The target was an ABM domain-containing protein from Pseudomonadota.

Target sequence: MYIVIFKATIKQLDATYSEMAQKLRNKALSQFNCVKFEACSENGFEIALSYWNSLEDIKQWQRDAEHLVAQRLGKEKWYQDFSVEICKVERAYSSQNGL

Starting minibinder sequence: MDEYIDMLIELVEILQRAVENANDRQRREIEKLLQNLKGYREIFKKGNPKDEEQREIYSTVIDVLLELVNQLLDELDDDDDSARKSKKQ

The two are predicted to dock like this:
């Protein structure tokens, strides 16, 4: 299990951002084998987490044209800065599954 | 706005012609990008041509899509060059 951690400091958002973000989330889940997608924002800071079973699926998602368009728009208009980290889950537990 | 839609139509036609002579791998790559171009064409048709912010976004979209089409065409050209080099040996 891999987690892609996206973090950004927001410079400016518009209605196009919300529509593209929702479309990209749905596309990753339905077409690129993304297992789960979670996001939240507070005070101009955004964190998005996506969960993947393989690095190859992440690579294919990173090559997607709509994803690349959103990244370019983010870099040019929406974000003051951003970072991406790809992490391997070593251990996980939850209140439903226990340790 | 009509200018951006016309550019998308042209890019779609270029890729439609490229798919006719593509092998199975190339066809899959071309069709992925073609589907994206067609999706953006429909989005641009619904846009408000008087909205300056929307026009700037569409301009950025076009720049990225053009770069991706050029990259794909270059990759197709490199595949053909590799095939020719292999036949020389």
């Amino acid at each position: 299990m891999y987690i892609v951690i996206f973090k950004a400091t927001i410079k400016q958002l518009d209605a196009t951002y919300s529509e593209m973000a929702q479309k990209l989330r749905n596309k990753a889940l339905s077409q690129f084998n993304c297992v789960k997608f979670e996001a939240c924002s507070e005070n101009g800071f955004e964190i998005a987490l996506s969960y993947w079973n393989s690095l190859e699926d992440i690579k294919q998602w990173q090559r997607d044209a709509e994803h690349l368009v959103a990244q370019r728009l983010g870099k040019e208009k929406w974000y003051q800065d951003f970072s991406v980290e790809i992490c391997k889950v070593e251990r996980a537990y939850s209140s439903q599954n226990g340790l | 706005m009509d200018e951006y839609i016309d550019m998308l139509i042209e890019l779609v036609e270029i890729l439609q012609r490229a798919v006719e002579n593509a092998n199975d791998r190339q066809r899959r790559e071309i069709e992925k990008l073609l589907q994206n171009l067609k999706g953006y064409r429909e989005i641009f048709k619904k846009g408000n041509p008087k909205d300056e912010e929307q026009r700037e976004i569409y301009s950025t979209v076009i720049d990225v899509l053009l770069e991706l089409v050029n990259q794909l065409l270059d990759e197709l050209d490199d595949d053909d060059d590799s095939a020719r080099k292999s036949k020389k040996q």

All structures and binding effects described here were predicted by computation, and none was measured.

The first design carried T60I, in helix 3 of the binder, and predicted affinity rose sharply. The threonine had rested against target R72 and L73 and formed a hydrogen bond with E76. Isoleucine gave up that bond but packed against all three residues and K77 as well. A larger nonpolar surface probably suited the leucine and the hydrocarbon stems of its charged neighbors. This design became the current lead.

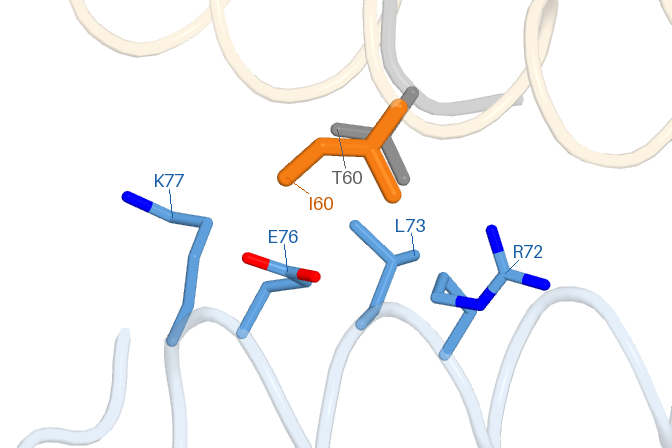
T60I beside target R72, L73, E76 and K77, with the old side chain in gray, the new one in orange and target residues in blue. These views use one predicted model apiece and draw its polar contacts as dashes; only those that persist from model to model count as bonds in the text.

With V64Y, also in helix 3, predicted binding was greatly reduced. The valine had sat against target L68, V69 and R72, whereas the tyrosine design could not be placed on the target with confidence. Its contacts were therefore unknown, though the ring may have been too bulky for the site. V64 was retained.

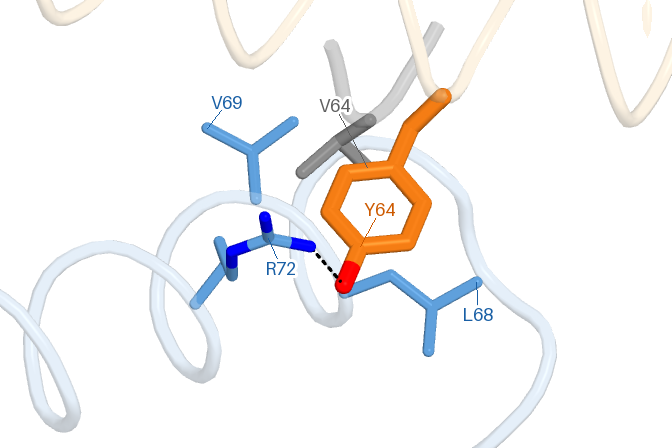
V64Y with target L68, V69 and R72.

L33F, in helix 2, came out behind the current lead in the prediction. The leucine had only grazed target A65, and the phenylalanine packed against it. The closer contact did not explain the decline, and the mutation was dropped.

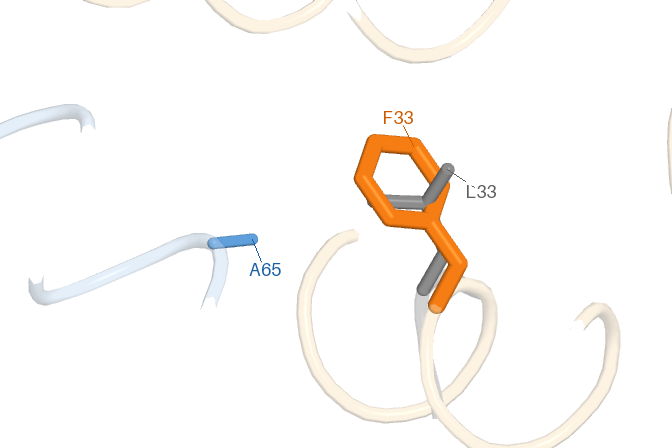
L33F with target A65.

The next design combined E29D in helix 2 with E53L and E75D in helix 3, and its predicted affinity was lower. Binder position 29 lost a faint contact with target R63, while position 75 had no stable contact before or after. L53 lay against target D14, removing the like-charge pairing made by E53 but putting a nonpolar group beside a carboxylate. No single mutation could be blamed, and none was kept.

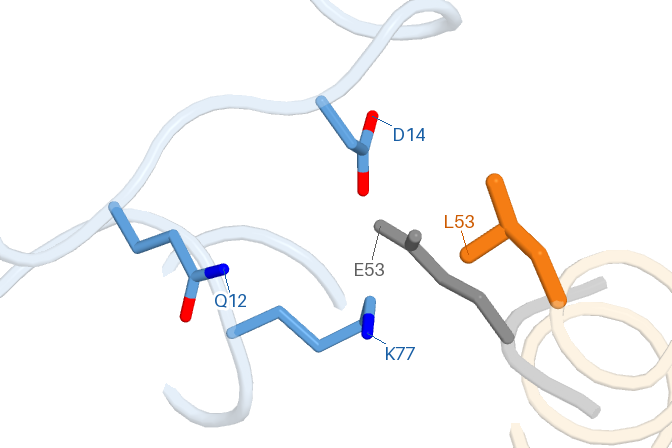
E53L with target Q12, D14 and K77.

I60M was predicted to weaken binding substantially. Methionine still reached target L73, E76 and K77 but lost the isoleucine's contact with R72. Taken with the threonine result, this suggested that the site needed both nonpolar character and a firm, branched shape, so I60 stayed.

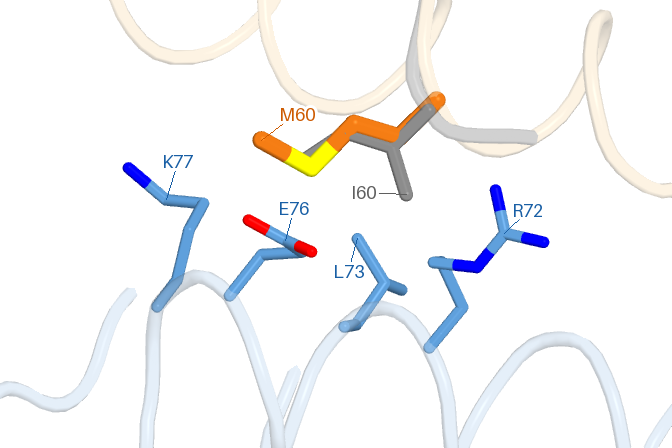
I60M with target R72, L73, E76 and K77.

For Y40E, in helix 2, predicted affinity fell steeply. The tyrosine had covered target E66 and V69, but the glutamate made no lasting contact and the binder shifted on the target. Loss of the ring, together with a new negative charge near E66, was a plausible cause. The current lead kept Y40.

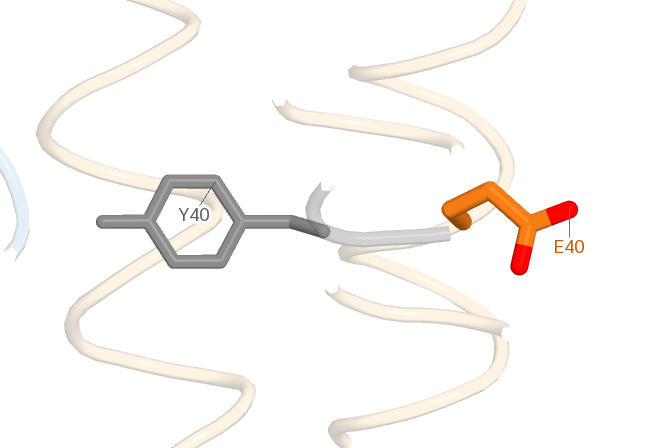
Y40E, with the old binder superimposed on the new pose and no target residue near enough to draw.

A design with N36R, E56D and V64S finished far behind in the prediction. In the current lead, N36 in helix 2 touched target A65, E56 in helix 3 formed a salt bridge with target K77, and V64 packed on target L68, V69 and R72. None of the replacements held a stable contact, and the binder adopted a different pose. A shorter acid and a polar group at a nonpolar site could each have contributed, as could the bulky arginine. All three were discarded.

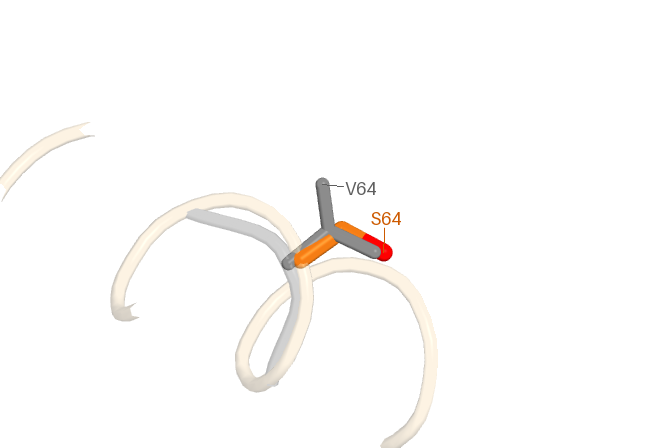
V64S, with the old binder overlaid on the new pose and no target residue within drawing range.

Predicted binding was improved by N36S. Where the asparagine had packed against target A65, the serine lightly brushed K27, A65 and E66. Such slight contacts did not account for the gain, although a smaller polar side chain may have fitted more easily. The design became the current lead, carrying I60 and S36.

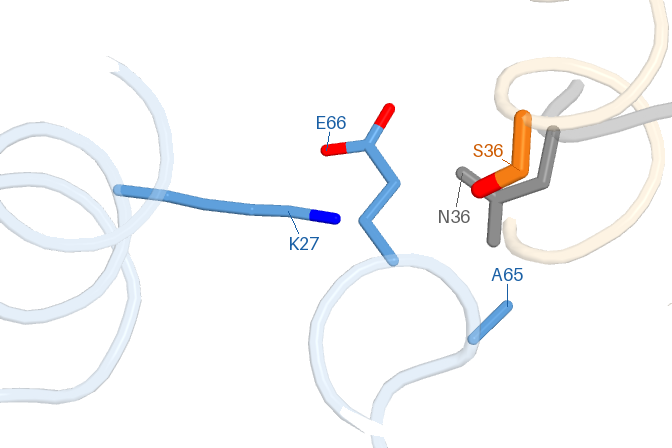
N36S with target K27, A65 and E66.

When I43F in helix 2 was combined with E53D and N70D in helix 3, predicted affinity fell. Binder positions 43 and 70 had no consistent target contact in either form. D53 lost the glutamate's proximity to target D14 and just reached K77. These contacts offered no clear reason for the result, and the mutations were set aside.

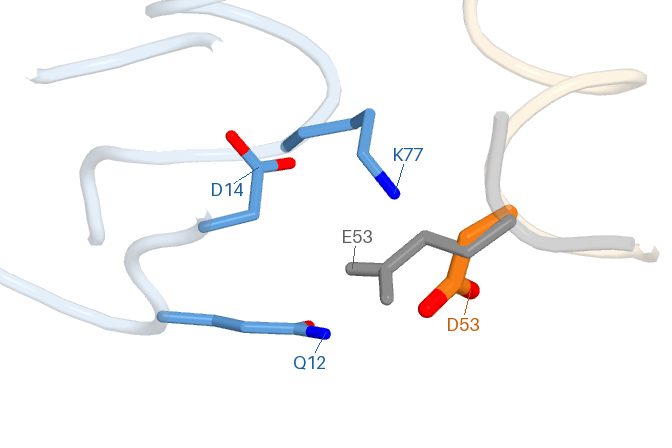
E53D with target Q12, D14 and K77.

K32R and G39N in helix 2, together with L68V in helix 3, gave higher predicted affinity. Neither K32 nor G39 had engaged the target steadily, but R32 now lay against target F32, an aromatic partner well suited to arginine, and N39 grazed target E66. Binder V68 kept the leucine's contact with target A65 and lost the one with target L68. Meanwhile binder S36 gained hydrogen bonds to target K27 and E66 and packed against E66, suggesting that helix 2 sat more snugly. Credit could not be divided among the mutations, and all three entered the current lead.

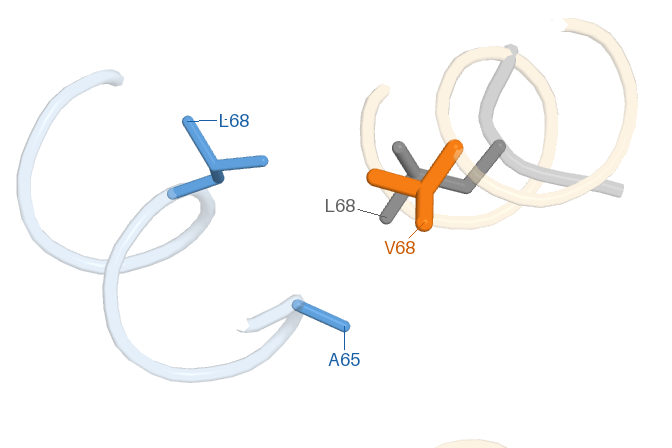
Binder mutation L68V with target A65 and L68.

Combining R32F, L33Y and Y40V in helix 2 greatly reduced predicted binding. Binder F32 maintained the contact with target F32 and added D64, while Y33, replacing a leucine that skimmed A65, packed on that residue and hydrogen-bonded to the backbone of target R63. However, V40 touched only target E66, losing V69. Binder S36 also lost its hold on E66, and V68 its contact with A65. The new contacts apparently failed to offset these losses, and the current lead stood.

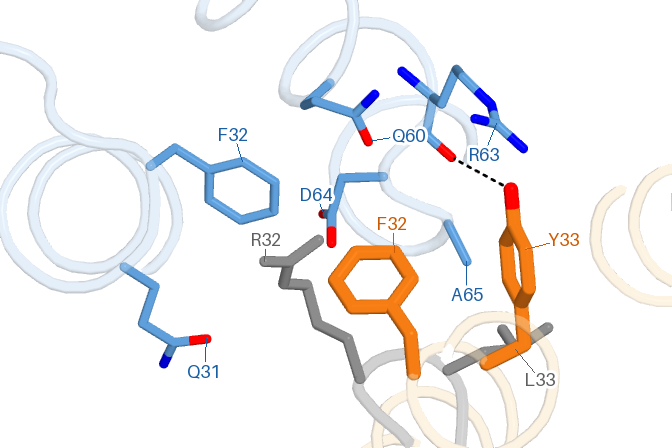
R32F and L33Y with target Q31, F32, Q60, R63, D64 and A65.

E53N left predicted binding essentially unchanged. It traded the like-charge approach to target D14 for a hydrogen bond with target K77. Although this looked chemically favorable, the position seemed to contribute little, and E53 was kept.

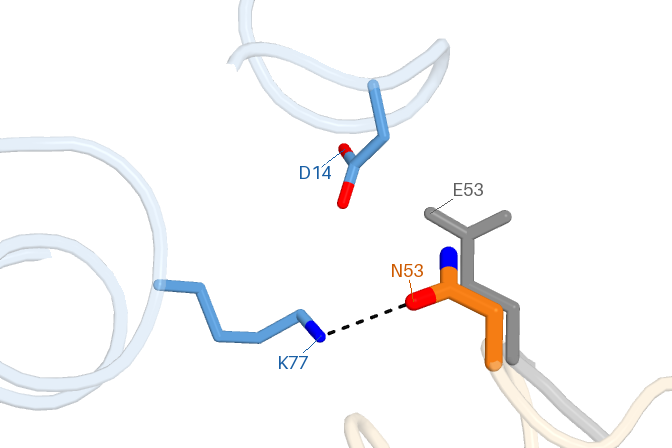
E53N with target D14 and K77.

With R32F, S36H and V61L, predicted affinity was much lower. In the current lead, R32 rested on target F32, S36 bonded to target K27 and E66, and V61 in helix 3 packed on target V69. The new design had no reliable pose from which to read contacts. Larger side chains at positions 36 and 61 might have crowded the interface, but the three effects were inseparable, and none of the mutations was adopted.

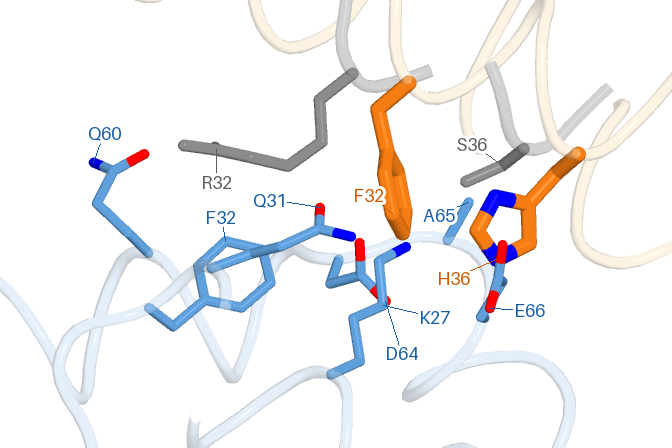
R32F and S36H, with the variant overlaid on the earlier pose, beside target K27, Q31, F32, Q60, D64, A65 and E66.

E13A, in helix 1, made no appreciable difference to predicted affinity. Neither side chain had a stable contact with the target, and the mutation was not carried forward.

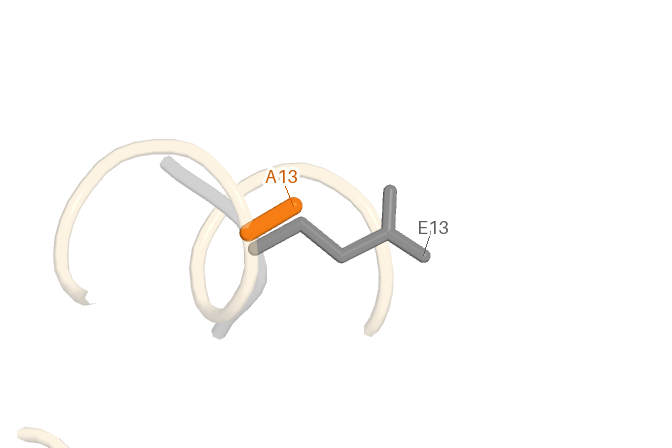
E13A, with no target residue close enough to show.

Predicted binding was about the same with I43Y. This helix 2 position exchanged a marginal contact with target K23 for an equally marginal one with T16. It appeared to lie at the rim of the interface, and I43 remained.

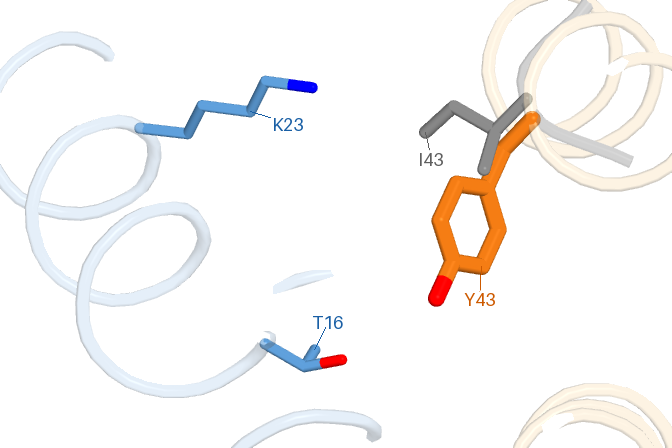
I43Y with target T16 and K23.

The reversion S36N was predicted to weaken binding. Asparagine returned to its contact with target A65, forfeiting the serine's hydrogen bonds to K27 and E66 and its packing on E66. Serine had thus come out ahead of asparagine in two backgrounds, probably because its short hydroxyl side chain fitted between these charged residues. S36 was retained.

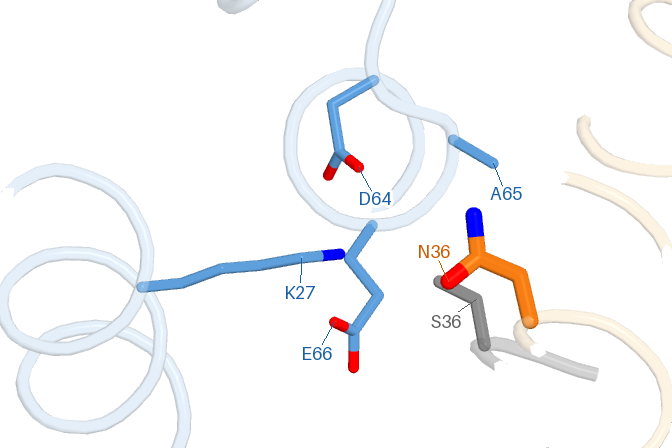
S36N with target K27, D64, A65 and E66.

D80L, in helix 3, came out level with the current lead in the prediction. Neither aspartate nor leucine engaged the target consistently, and the mutation was left out.

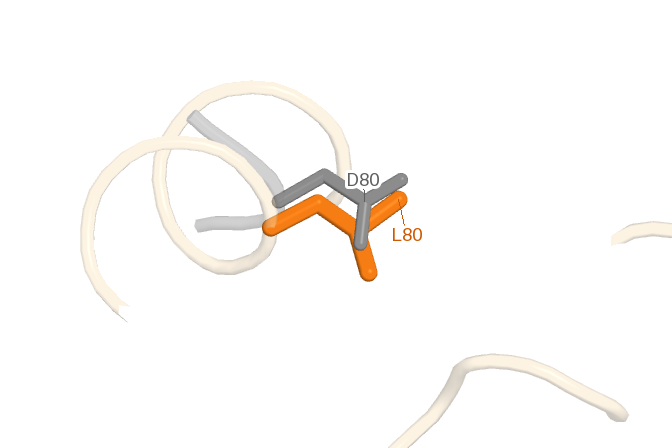
D80L, with no target residue near enough to draw.

For Y40F, E53S and E75I together, predicted affinity dropped markedly. F40 preserved the tyrosine's contacts with target E66 and V69 and added A65, while S53 no longer approached target D14 and grazed K77. I75 could not form the salt bridge that E75 made with target R63 in the current lead. Elsewhere, binder R32 gained a hydrogen bond to the backbone of target Q31, and N39 bonded to and packed on target E66. Against this, the salt bridges from binder E29 to R63 and from binder E67 to R72 disappeared, as did the packing of binder I57 on K77. Losing three salt bridges may have outweighed the gains, although no mutation was tested in isolation. None was kept.

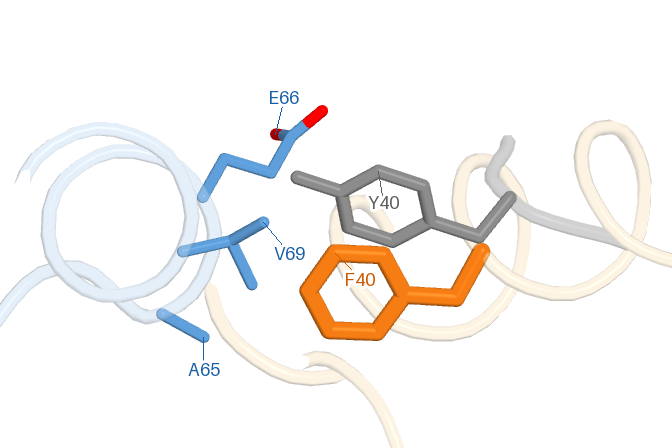
Y40F with target A65, E66 and V69.

With K88N, near the end of helix 3, predicted binding was effectively unchanged. The position had no lasting target contact with either side chain, and the current lead was retained.

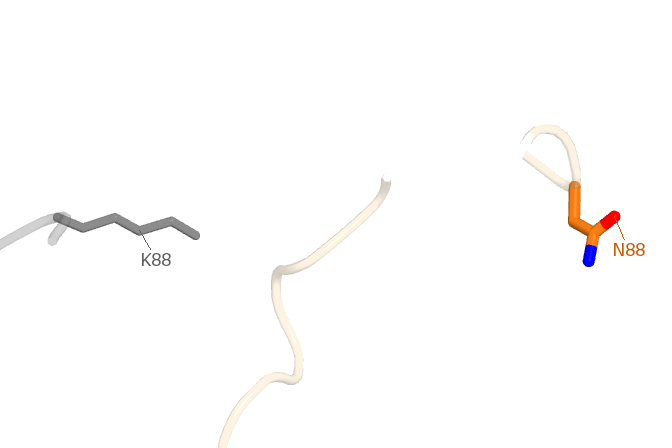
K88N, with the old binder superimposed on the new pose and no target residue close enough to show.

The best design overall carried K32R, N36S, G39N, T60I and L68V. Its interface was modelled with confidence, and its predicted affinity was far higher than that of the starting design.

Final sequence: MDEYIDMLIELVEILQRAVENANDRQRREIERLLQSLKNYREIFKKGNPKDEEQREIYSIVIDVLLEVVNQLLDELDDDDDSARKSKKQ

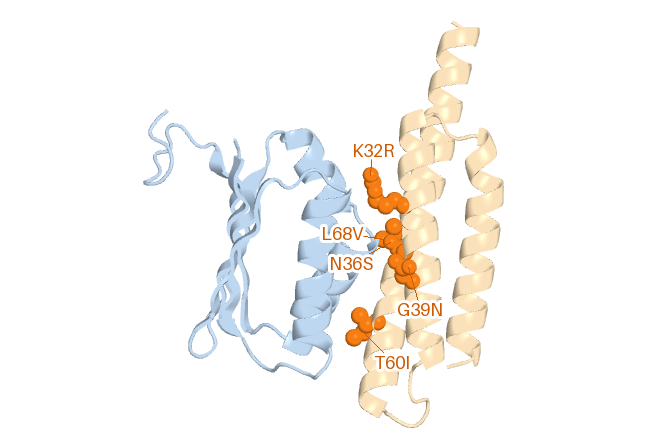
The final complex, with the target in pale blue, the binder in pale orange and side chains that differ from the start as orange spheres.

Overall, the predictions favored compact, branched, nonpolar side chains on binder helix 3, laid along the target helix from A65 to K77. I60, against target R72, L73, E76 and K77, was clearly preferred to threonine or methionine. It was accompanied by I57 on target L73 and K77, V61 on V69, V64 on L68, V69 and R72, and V68 on A65. On helix 2, the predictions favored a small hydroxyl side chain at position 36 for target K27 and E66, and tyrosine at position 40 over E66 and V69. Binder R32 against target F32 belonged to a favorable combination but was never tested alone. Binder glutamates supplied the surrounding salt bridges, E29 and E75 to target R63, E56 to K77 and E67 to R72, although their individual value was not established.

The predictions argued against tyrosine at binder position 64, phenylalanine at 33, glutamate at 40 and asparagine at 36. Combinations that enlarged residue 36, shrank residue 40 or 64, or broke salt bridges also fared poorly. Single mutations at positions 13, 43, 53, 80 and 88 offered no predicted advantage.